Researcher: The design is an 84-residue minibinder against RNA 2',3'-cyclic phosphodiesterase from Bacillus.

The target sequence is MKTHYFFALRLPDETKEYLYSWRRQFSLPFKRWVHPNDYHITFAFLGDADPKPLQKAVDTVKRIVEKTPPFSVQIDSIGTFGRKESPRIFWAGTKQNNRLFDIQKQVFQAAKEAGFQLDSKPFRPHITLAKKWNGDISFTDTDASGFLYAKPPSHVFQADSVVLYQTHLDRSPMYEEIVRFYFENKEGKESKGNGSVN

The starting binder is FGGSKDPFDLAFAIVKPTYKEVKKKYPGLDNEELFDEVLDAFFDAVDELEEEGVFSEETGNKFWMSDSHDVLWFFFMKAVREAQ

Here is the predicted structure of the unmutated complex.
């Protein structure tokens, strides 16, 4: 029984643990906190996926990602989507990074060429942490919001893989890794890659 | 609404009329600017429906889990294409 699919940058387990530990320092009344195993940076949301276009996209993304060297990403900020006084999405942001923007563009284009109807917007890399402000007072008027901007998350990780996720709205964590694509290993290009056999 | 329990179908059913209202109110905005307005109006509409008891708390919680910036952009652009 298929639901929706998307390509995303996978975060290392240590980065997920860092973000979880960071956000737990604050008692913020968001209605829903994202499970740390669901943290990611979305590259392309595909919606419903027919098997043939999906397989075509997977094959192309595999070739793209396997030829891309790993690169560092810096988490260095927080932000919100929705009204500032009552945000609907609270997220951690990254420092501007050409390598991140380039791989996102290539993955997005691969999905379009495979037949998905996707419409570009400017890429705004973010890691969703929480949804729907539920506080009695405005988010911008809380002491906690001031602390968030004064002490944003600060963490560097090596981006090493892209994942095709499937969404399962009836569980937590809700994203299933369907396929994981590893970036090229600079130190051992002859090593066992994603294409290894039994 | 009463025929569909898929949260994504519900999201599009709200996004489409919201887009039409926002476009009418702000005809000079580009799609990114319109999307920012649609995002805010979408969340208000969902809050209103939930307060009116249009769907159960369980259905509302599943619906809220479909709230993502990229998912809403997807449905917003679908609404844009269908209005042409």
């Amino acid at each position: 029984m298929k639901t929706h699919y998307f390509f995303a940058l996978r975060l290392p387990d240590e980065t997920k643990e860092y973000l979880y530990s960071w956000r737990r320092q604050f008692s913020l009344p968001f209605k829903r906190w994202v499970h740390p195993n669901d943290y990611h940076i979305t590259f392309a949301f595909l919606g419903d996926a027919d098997p043939k276009p999906l397989q075509k996209a997977v094959d192309t993304v595999k070739r793209i990602v396997e030829k891309t060297p790993p690169f560092s990403v810096q988490i260095d900020s927080i932000g919100t989507f929705g009204r500032k006084e009552s945000p609907r999405i609270f997220w951690a942001g990254t420092k501007q990074n050409n390598r991140l923007f380039d791989i996102q563009k290539q993955v997005f284009q691969a999905a379009k060429e495979a037949g998905f109807q996707l419409d570009s917007k400017p890429f705004r890399p973010h890691i969703t942490l929480a949804k729907k402000w539920n506080g009695d007072i405005s988010f911008t008027d809380t002491d906690a919001s001031g602390f968030l901007y004064a002490k944003p998350p600060s963490h560097v990780f090596q981006a090493d893989s892209v994942v095709l996720y499937q969404t399962h709205l009836d569980r937590s964590p809700m994203y299933e890794e369907i396929v994981r694509f590893y970036f090229e290993n600079k130190e051992g290009k002859e090593s066992k890659g994603n294409g290894s056999v039994n | 609404f009463g025929g569909s329990k898929d949260p994504f179908d519900l999201a599009f059913a709200i996004v489409k009329p919201t887009y039409k209202e926002v476009k009418k109110k702000y005809p000079g905005l580009d799609n990114e600017e319109l999307f920012d307005e649609v995002l805010d109006a979408f969340f208000d509409a969902v809050d209103e429906l939930e307060e009116e008891g249009v769907f159960s708390e369980e259905t509302g919680n599943k619906f809220w889990m479909s709230d993502s910036h990229d998912v809403l952009w997807f449905f917003f652009m679908k609404a844009v294409r269908e209005a042409q």

How does it sit?

Modeller: The structures and effects here all come from computation, with no experimental test. The binder's fourth helix lays Val71 and Phe74 against a hydrophobic patch around target Phe45, while binder Trp73 and Arg81 meet the target loop carrying Asp119. Acidic residues on the second helix face target Lys31, Arg83, Arg88 and Lys132. Trp64, on the third helix, rests among basic target side chains, and Phe8, on the first, touches target His4 and Leu169.

Researcher: Call the best design so far the incumbent. If glutamate in place of binder Phe75 were the only difference, would binding remain the same?

Modeller: No, it is predicted to fall sharply. Phe75, on the fourth helix, only grazes target His4, and the mutant cannot be placed on the target with confidence. So small a contact hardly explains the loss; perhaps the ring supports the binder's hydrophobic core, where a charge would be costly.

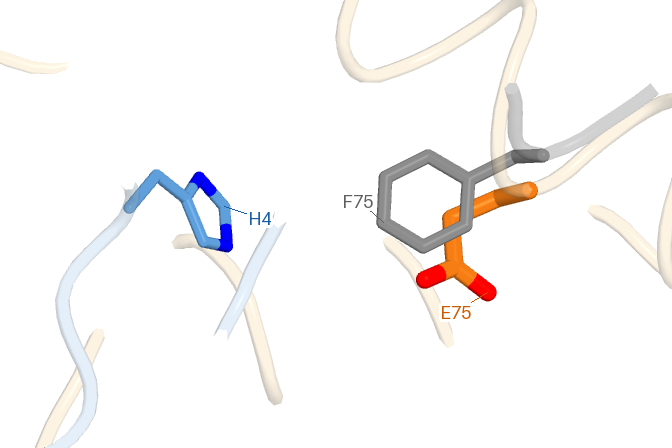
Glutamate in place of Phe75 near target His4, with the old side chain gray, the new one orange and target residues blue. Throughout, dashed lines are the polar contacts of just the one model drawn; the text follows the consensus of the predictions, so the two can differ.

Researcher: Is valine in place of binder Pro17 an upgrade?

Modeller: Yes, it's a predicted upgrade, and this mutant becomes the incumbent. Neither residue makes lasting contact with the target. The position lies in the first helix, where proline interrupts backbone hydrogen bonding, so valine plausibly helps by steadying the fold.

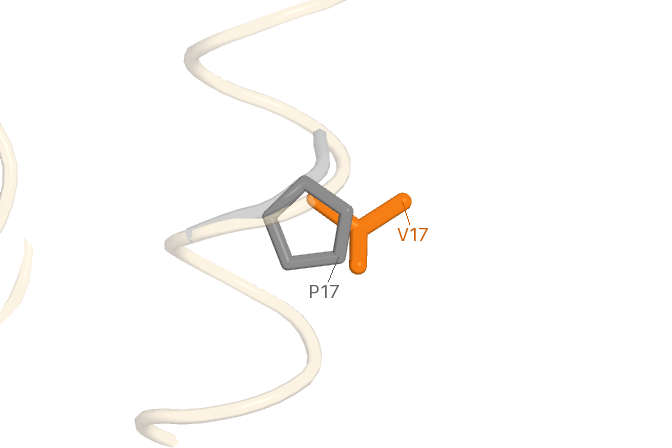
Valine in place of Pro17, with no target residue near enough to draw.

Researcher: Explain what aspartate in place of binder Trp73 does.

Modeller: It impairs predicted binding. On the fourth helix, tryptophan hydrogen-bonds to the backbone of target Asp119 and lies against Ser120 and Lys121. Aspartate keeps only the lysine, forming a salt bridge while binder Asp70 loses its own to that residue. The mutant seems to surrender a broad contact just to exchange one ion pair for another.

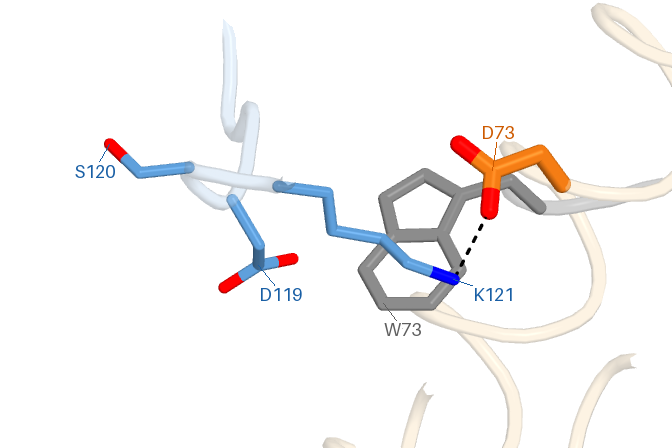
Aspartate in place of Trp73, beside target Asp119, Ser120 and Lys121.

Researcher: With arginine in place of binder Glu50, would binding stay the same?

Modeller: No, it is expected to increase, so arginine joins Val17 in the incumbent. The second-helix glutamate only brushes target Lys31 and Lys132. Arginine sits near target Arg88, a like charge that cannot readily explain the gain. The benefit may be indirect: binder Phe43 gains a backbone hydrogen bond to target Arg88, and binder Lys62 and Trp64 reach target Asp170 and Lys31, respectively.

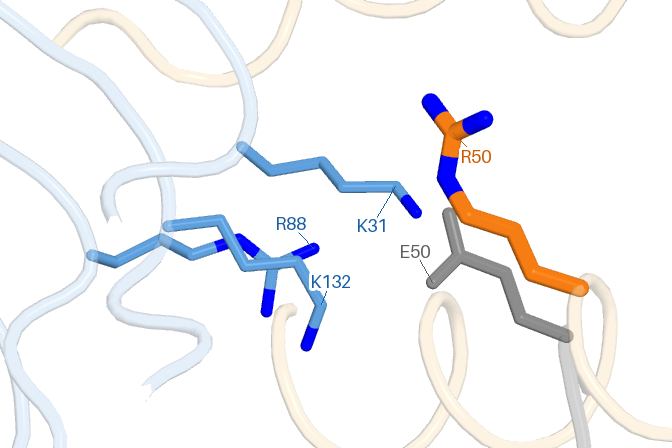
Arginine in place of Glu50, with target Lys31, Arg88 and Lys132.

Researcher: Does glutamine in place of binder Leu39 improve on that incumbent?

Modeller: No, it's a predicted downgrade. This second-helix leucine lightly touches target Phe81 and Gly82. Glutamine hydrogen-bonds to target Arg88, but that arginine loses its hydrogen bond with binder Phe43 and its salt bridge with binder Asp47. The new bond may not repay those it displaces.

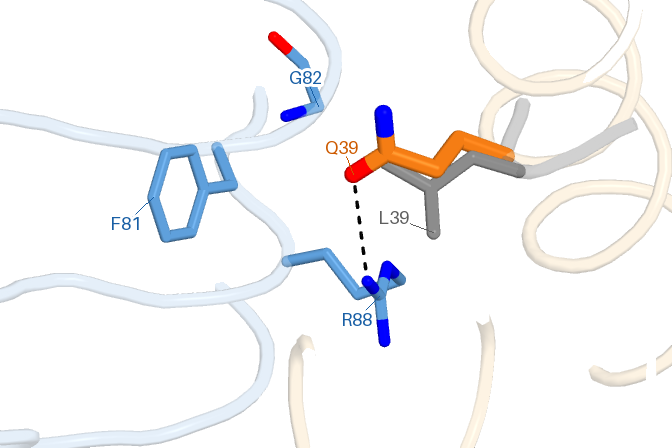
Glutamine in place of Leu39, near target Phe81, Gly82 and Arg88.

Researcher: What do leucine in place of binder Phe43 and methionine in place of His69 do together?

Modeller: They severely impair modelled binding. On the second helix, leucine still touches target Arg88 but loses the backbone hydrogen bond to it and the contact with Gly82. On the fourth, methionine keeps target Phe81 and trades Lys121 for Ile89. Binder Asp47 also loses its salt bridge to target Arg88. Neither change can be blamed alone.

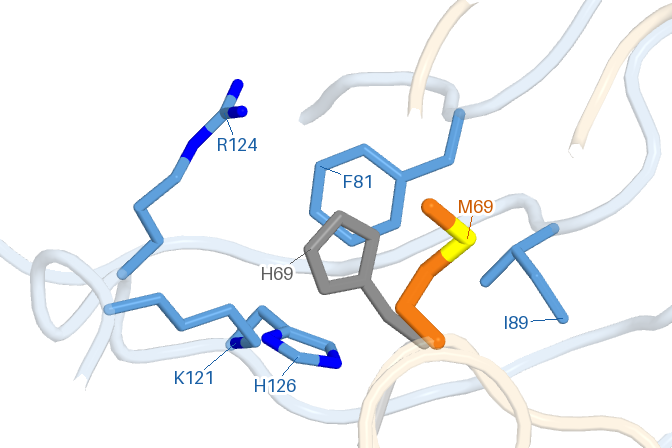
Methionine in place of His69, with target Phe81, Ile89, Lys121, Arg124 and His126.

Researcher: If aspartate in place of binder Trp64 were the only difference, would binding hold steady?

Modeller: No, it is predicted to decrease. Tryptophan spreads across target Lys31, Arg32, Lys131 and Lys132, with a backbone hydrogen bond to Lys131. Aspartate forms a salt bridge with Lys31 and touches Arg32, but loses the other two. Lysine and arginine have long hydrocarbon stems, which probably suit a broad ring here better than a small counter-charge.

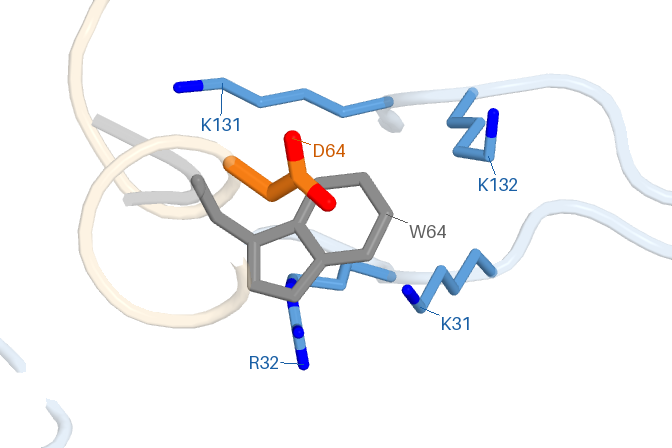
Aspartate in place of Trp64, among target Lys31, Arg32, Lys131 and Lys132.

Researcher: Is serine in place of binder Asp67, with glutamate in place of His69, an upgrade?

Modeller: No, the prediction is a sideways move, and the incumbent stays. Asp67, in the loop before the fourth helix, has a salt bridge to target Arg88 and a backbone hydrogen bond to Lys131; serine merely skims target Ile89 and Lys131. Glutamate retains histidine's contacts with target Phe81 and Lys121 and adds a salt bridge to the lysine. The effects may cancel, or both may be small.

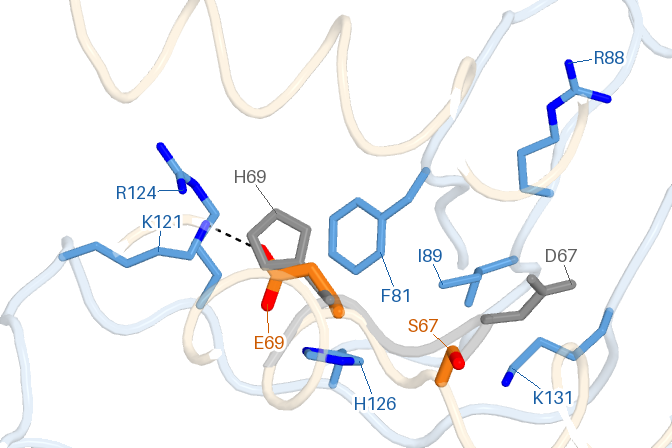
Serine in place of Asp67 and glutamate in place of His69, with target residues including Phe81, Arg88, Lys121 and Lys131.

Researcher: Explain the effect of tyrosine in place of binder Lys62 plus tryptophan in place of His69.

Modeller: The pair weakens computed binding. On the third helix, tyrosine keeps target Leu169 but loses Asp170. Tryptophan stays against target Phe81 and leaves Lys121 for Arg124 and His126, while binder Trp64 and Asp67 lose packing against target Lys131. Added bulk may shift these neighbours, though neither change is isolated.

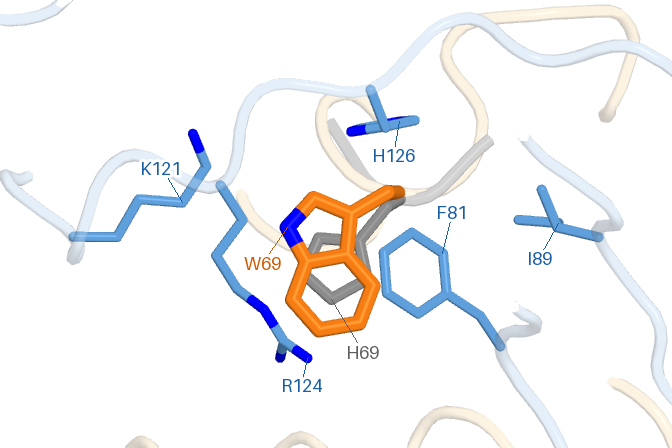
Tryptophan in place of His69, near target Phe81, Ile89, Lys121, Arg124 and His126.

Researcher: Would binding remain the same with tryptophan in place of binder His69 and serine in place of Arg81?

Modeller: No, a large decrease is predicted. Tryptophan again exchanges target Lys121 for Arg124 and His126. Further along the fourth helix, serine loses arginine's salt bridge to target Asp119 and finds no stable partner. That loss may contribute, but this mutant doesn't separate the two changes.

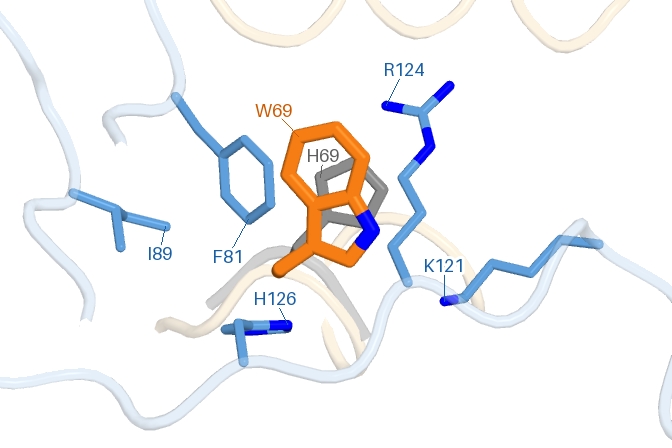
Tryptophan in place of His69, with target Phe81, Ile89, Lys121, Arg124 and His126.

Researcher: Is leucine in place of binder Phe63, with serine in place of Asp67, a step up?

Modeller: Yes, it's a predicted upgrade, and both changes enter the incumbent. Neither residue at position 63, on the third helix, holds a target contact. Serine again gives up aspartate's bonds to target Arg88 and Lys131. Elsewhere, binder Phe8 gains target Lys2 and Thr3, and binder Leu39 settles against target Phe81, although binder Phe43 and Asp47 lose bonds to target Arg88. The binder may seat itself differently, but the credit belongs to the pair.

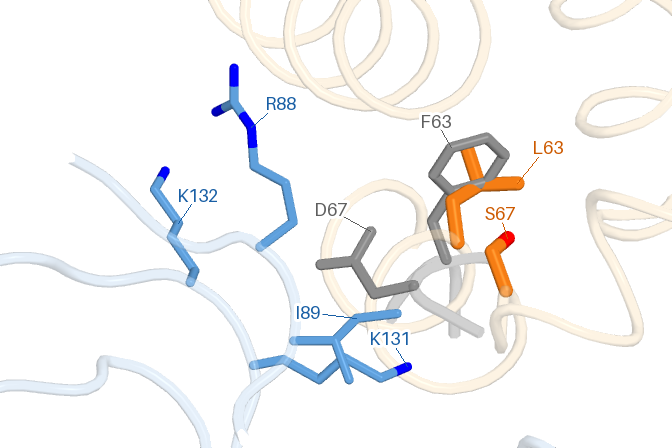
Leucine in place of Phe63 and serine in place of Asp67, with target Arg88, Ile89, Lys131 and Lys132.

Researcher: What do isoleucine in place of binder Phe8 and methionine in place of Lys62 do?

Modeller: They leave predicted binding about unchanged, and neither is kept. Isoleucine retains target Lys2, Thr3, His4 and Leu169, losing Thr167. Methionine gives up the salt bridge to target Asp170 but lies against it, Met1 and Leu169. Nonpolar contact may offset the missing ion pair.

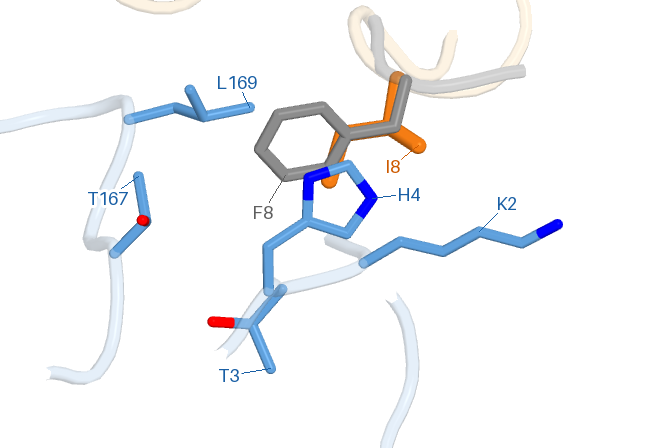
Isoleucine in place of Phe8, beside target Lys2, Thr3, His4, Thr167 and Leu169.

Researcher: If asparagine in place of binder Arg81 were the only difference, would binding stay the same?

Modeller: Yes, it is expected to be much the same, so arginine stays. Arginine touches target Gln117 and forms a salt bridge with Asp119; asparagine hydrogen-bonds to that aspartate. A neutral partner apparently suffices, and it preserves a link that the earlier serine lacks.

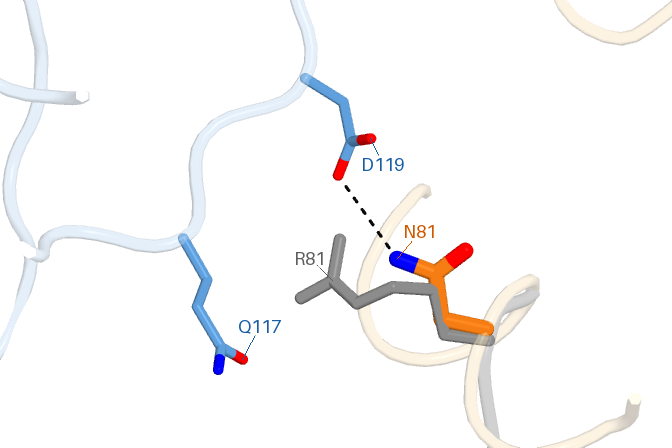
Asparagine in place of Arg81, near target Gln117 and Asp119.

Researcher: Is tyrosine in place of binder Phe43 an upgrade?

Modeller: No, it's modelled as a sideways move and isn't carried forward. Either ring rests against target Arg88. Aromatic faces pair well with arginine's flat, charged end, and the extra hydroxyl appears to add little.

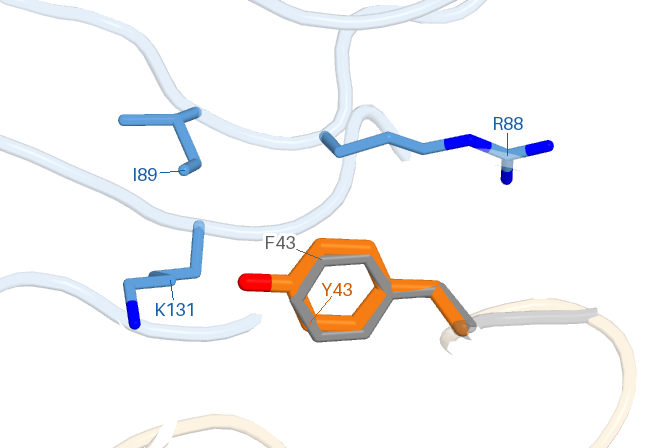
Tyrosine in place of Phe43, with target Arg88, Ile89 and Lys131.

Researcher: Explain what tyrosine in place of binder Trp73 does.

Modeller: It leaves computed binding essentially unchanged, and the incumbent stands. Tyrosine lies against target Asp119 and Lys121, and the hydrogen bond moves from the backbone of Asp119 to that of Ser120. Set beside the aspartate mutant, this suggests that the loop suits an aromatic ring with a hydrogen-bond donor.

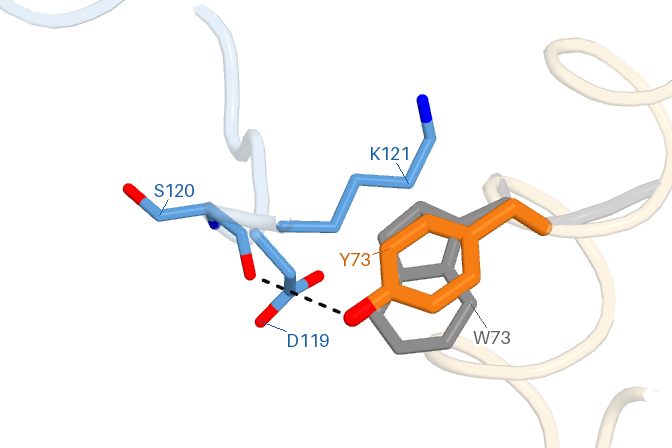
Tyrosine in place of Trp73, beside target Asp119, Ser120 and Lys121.

Researcher: With arginine in place of binder Glu57 and isoleucine in place of Lys62, would binding remain the same?

Modeller: Yes, roughly so in the prediction, and neither is adopted. The third-helix glutamate scarcely reaches target Lys31, and arginine has no consistent partner. Isoleucine keeps target Leu169 without lysine's salt bridge to Asp170, again suggesting that this bridge is dispensable.

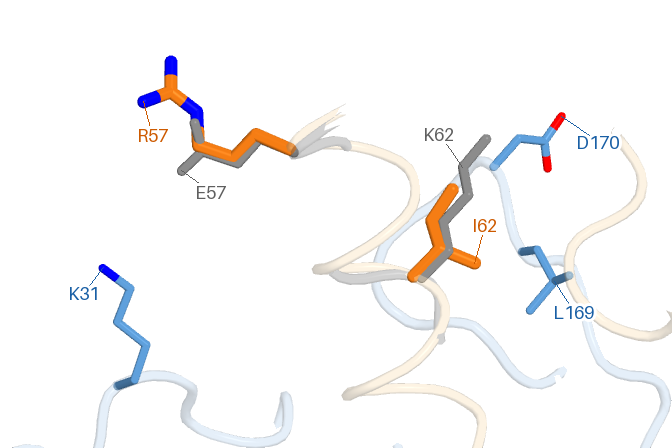
Arginine in place of Glu57 and isoleucine in place of Lys62, with target Lys31, Leu169 and Asp170.

Researcher: Does histidine in place of binder Phe8 improve on the incumbent?

Modeller: No, it's a sideways move for predicted binding, so phenylalanine remains. Histidine keeps target Lys2, His4 and Leu169 while losing Thr3 and Thr167. Isoleucine keeps those same partners, so they may be the ones that matter here.

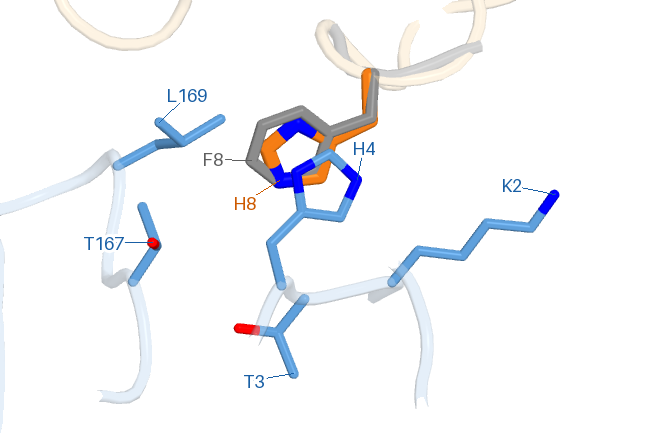
Histidine in place of Phe8, near target Lys2, Thr3, His4, Thr167 and Leu169.

Researcher: Which design comes out best overall?

Modeller: The one with valine in place of Pro17, arginine in place of Glu50, leucine in place of Phe63 and serine in place of Asp67. Its predicted binding is far better than the start's, and its interface is modelled with confidence.

Its sequence is FGGSKDPFDLAFAIVKVTYKEVKKKYPGLDNEELFDEVLDAFFDAVDELREEGVFSEETGNKLWMSSSHDVLWFFFMKAVREAQ

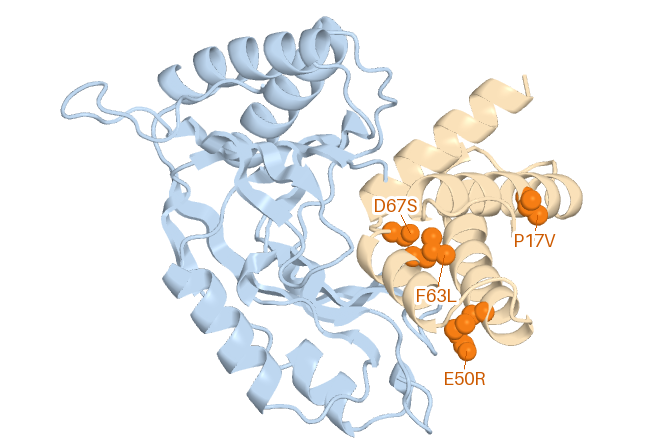
The final complex, with the target pale blue, the binder pale orange and side chains that differ from the start as orange spheres.

Researcher: What does this target want from a binder?

Modeller: The predictions favor aromatic rings against its basic side chains: tryptophan at binder position 64, phenylalanine or tyrosine at 43, and tryptophan or tyrosine at 73. Around them, binder Asp40, Asp44, Asp47 and Asp70 pair with target charges, and binder Val71 and Phe74 cover target Phe45, though no mutant varies these positions.

On the binder, the predictions also favor keeping Phe75 and Leu39, valine over proline at 17, Arg50, and Leu63 together with Ser67. Position 81 accepts arginine or asparagine as a partner for target Asp119, while 8 and 62 appear to tolerate several side chains that reach target Leu169.

They argue against acids at binder positions 64, 73 and 75, and glutamine at 39. Methionine or tryptophan at 69, leucine at 43, tyrosine at 62 and serine at 81 are suspect, though only from paired changes. Although this target surface is rich in positive charge, trading a well-seated ring for a salt bridge is predicted to weaken binding.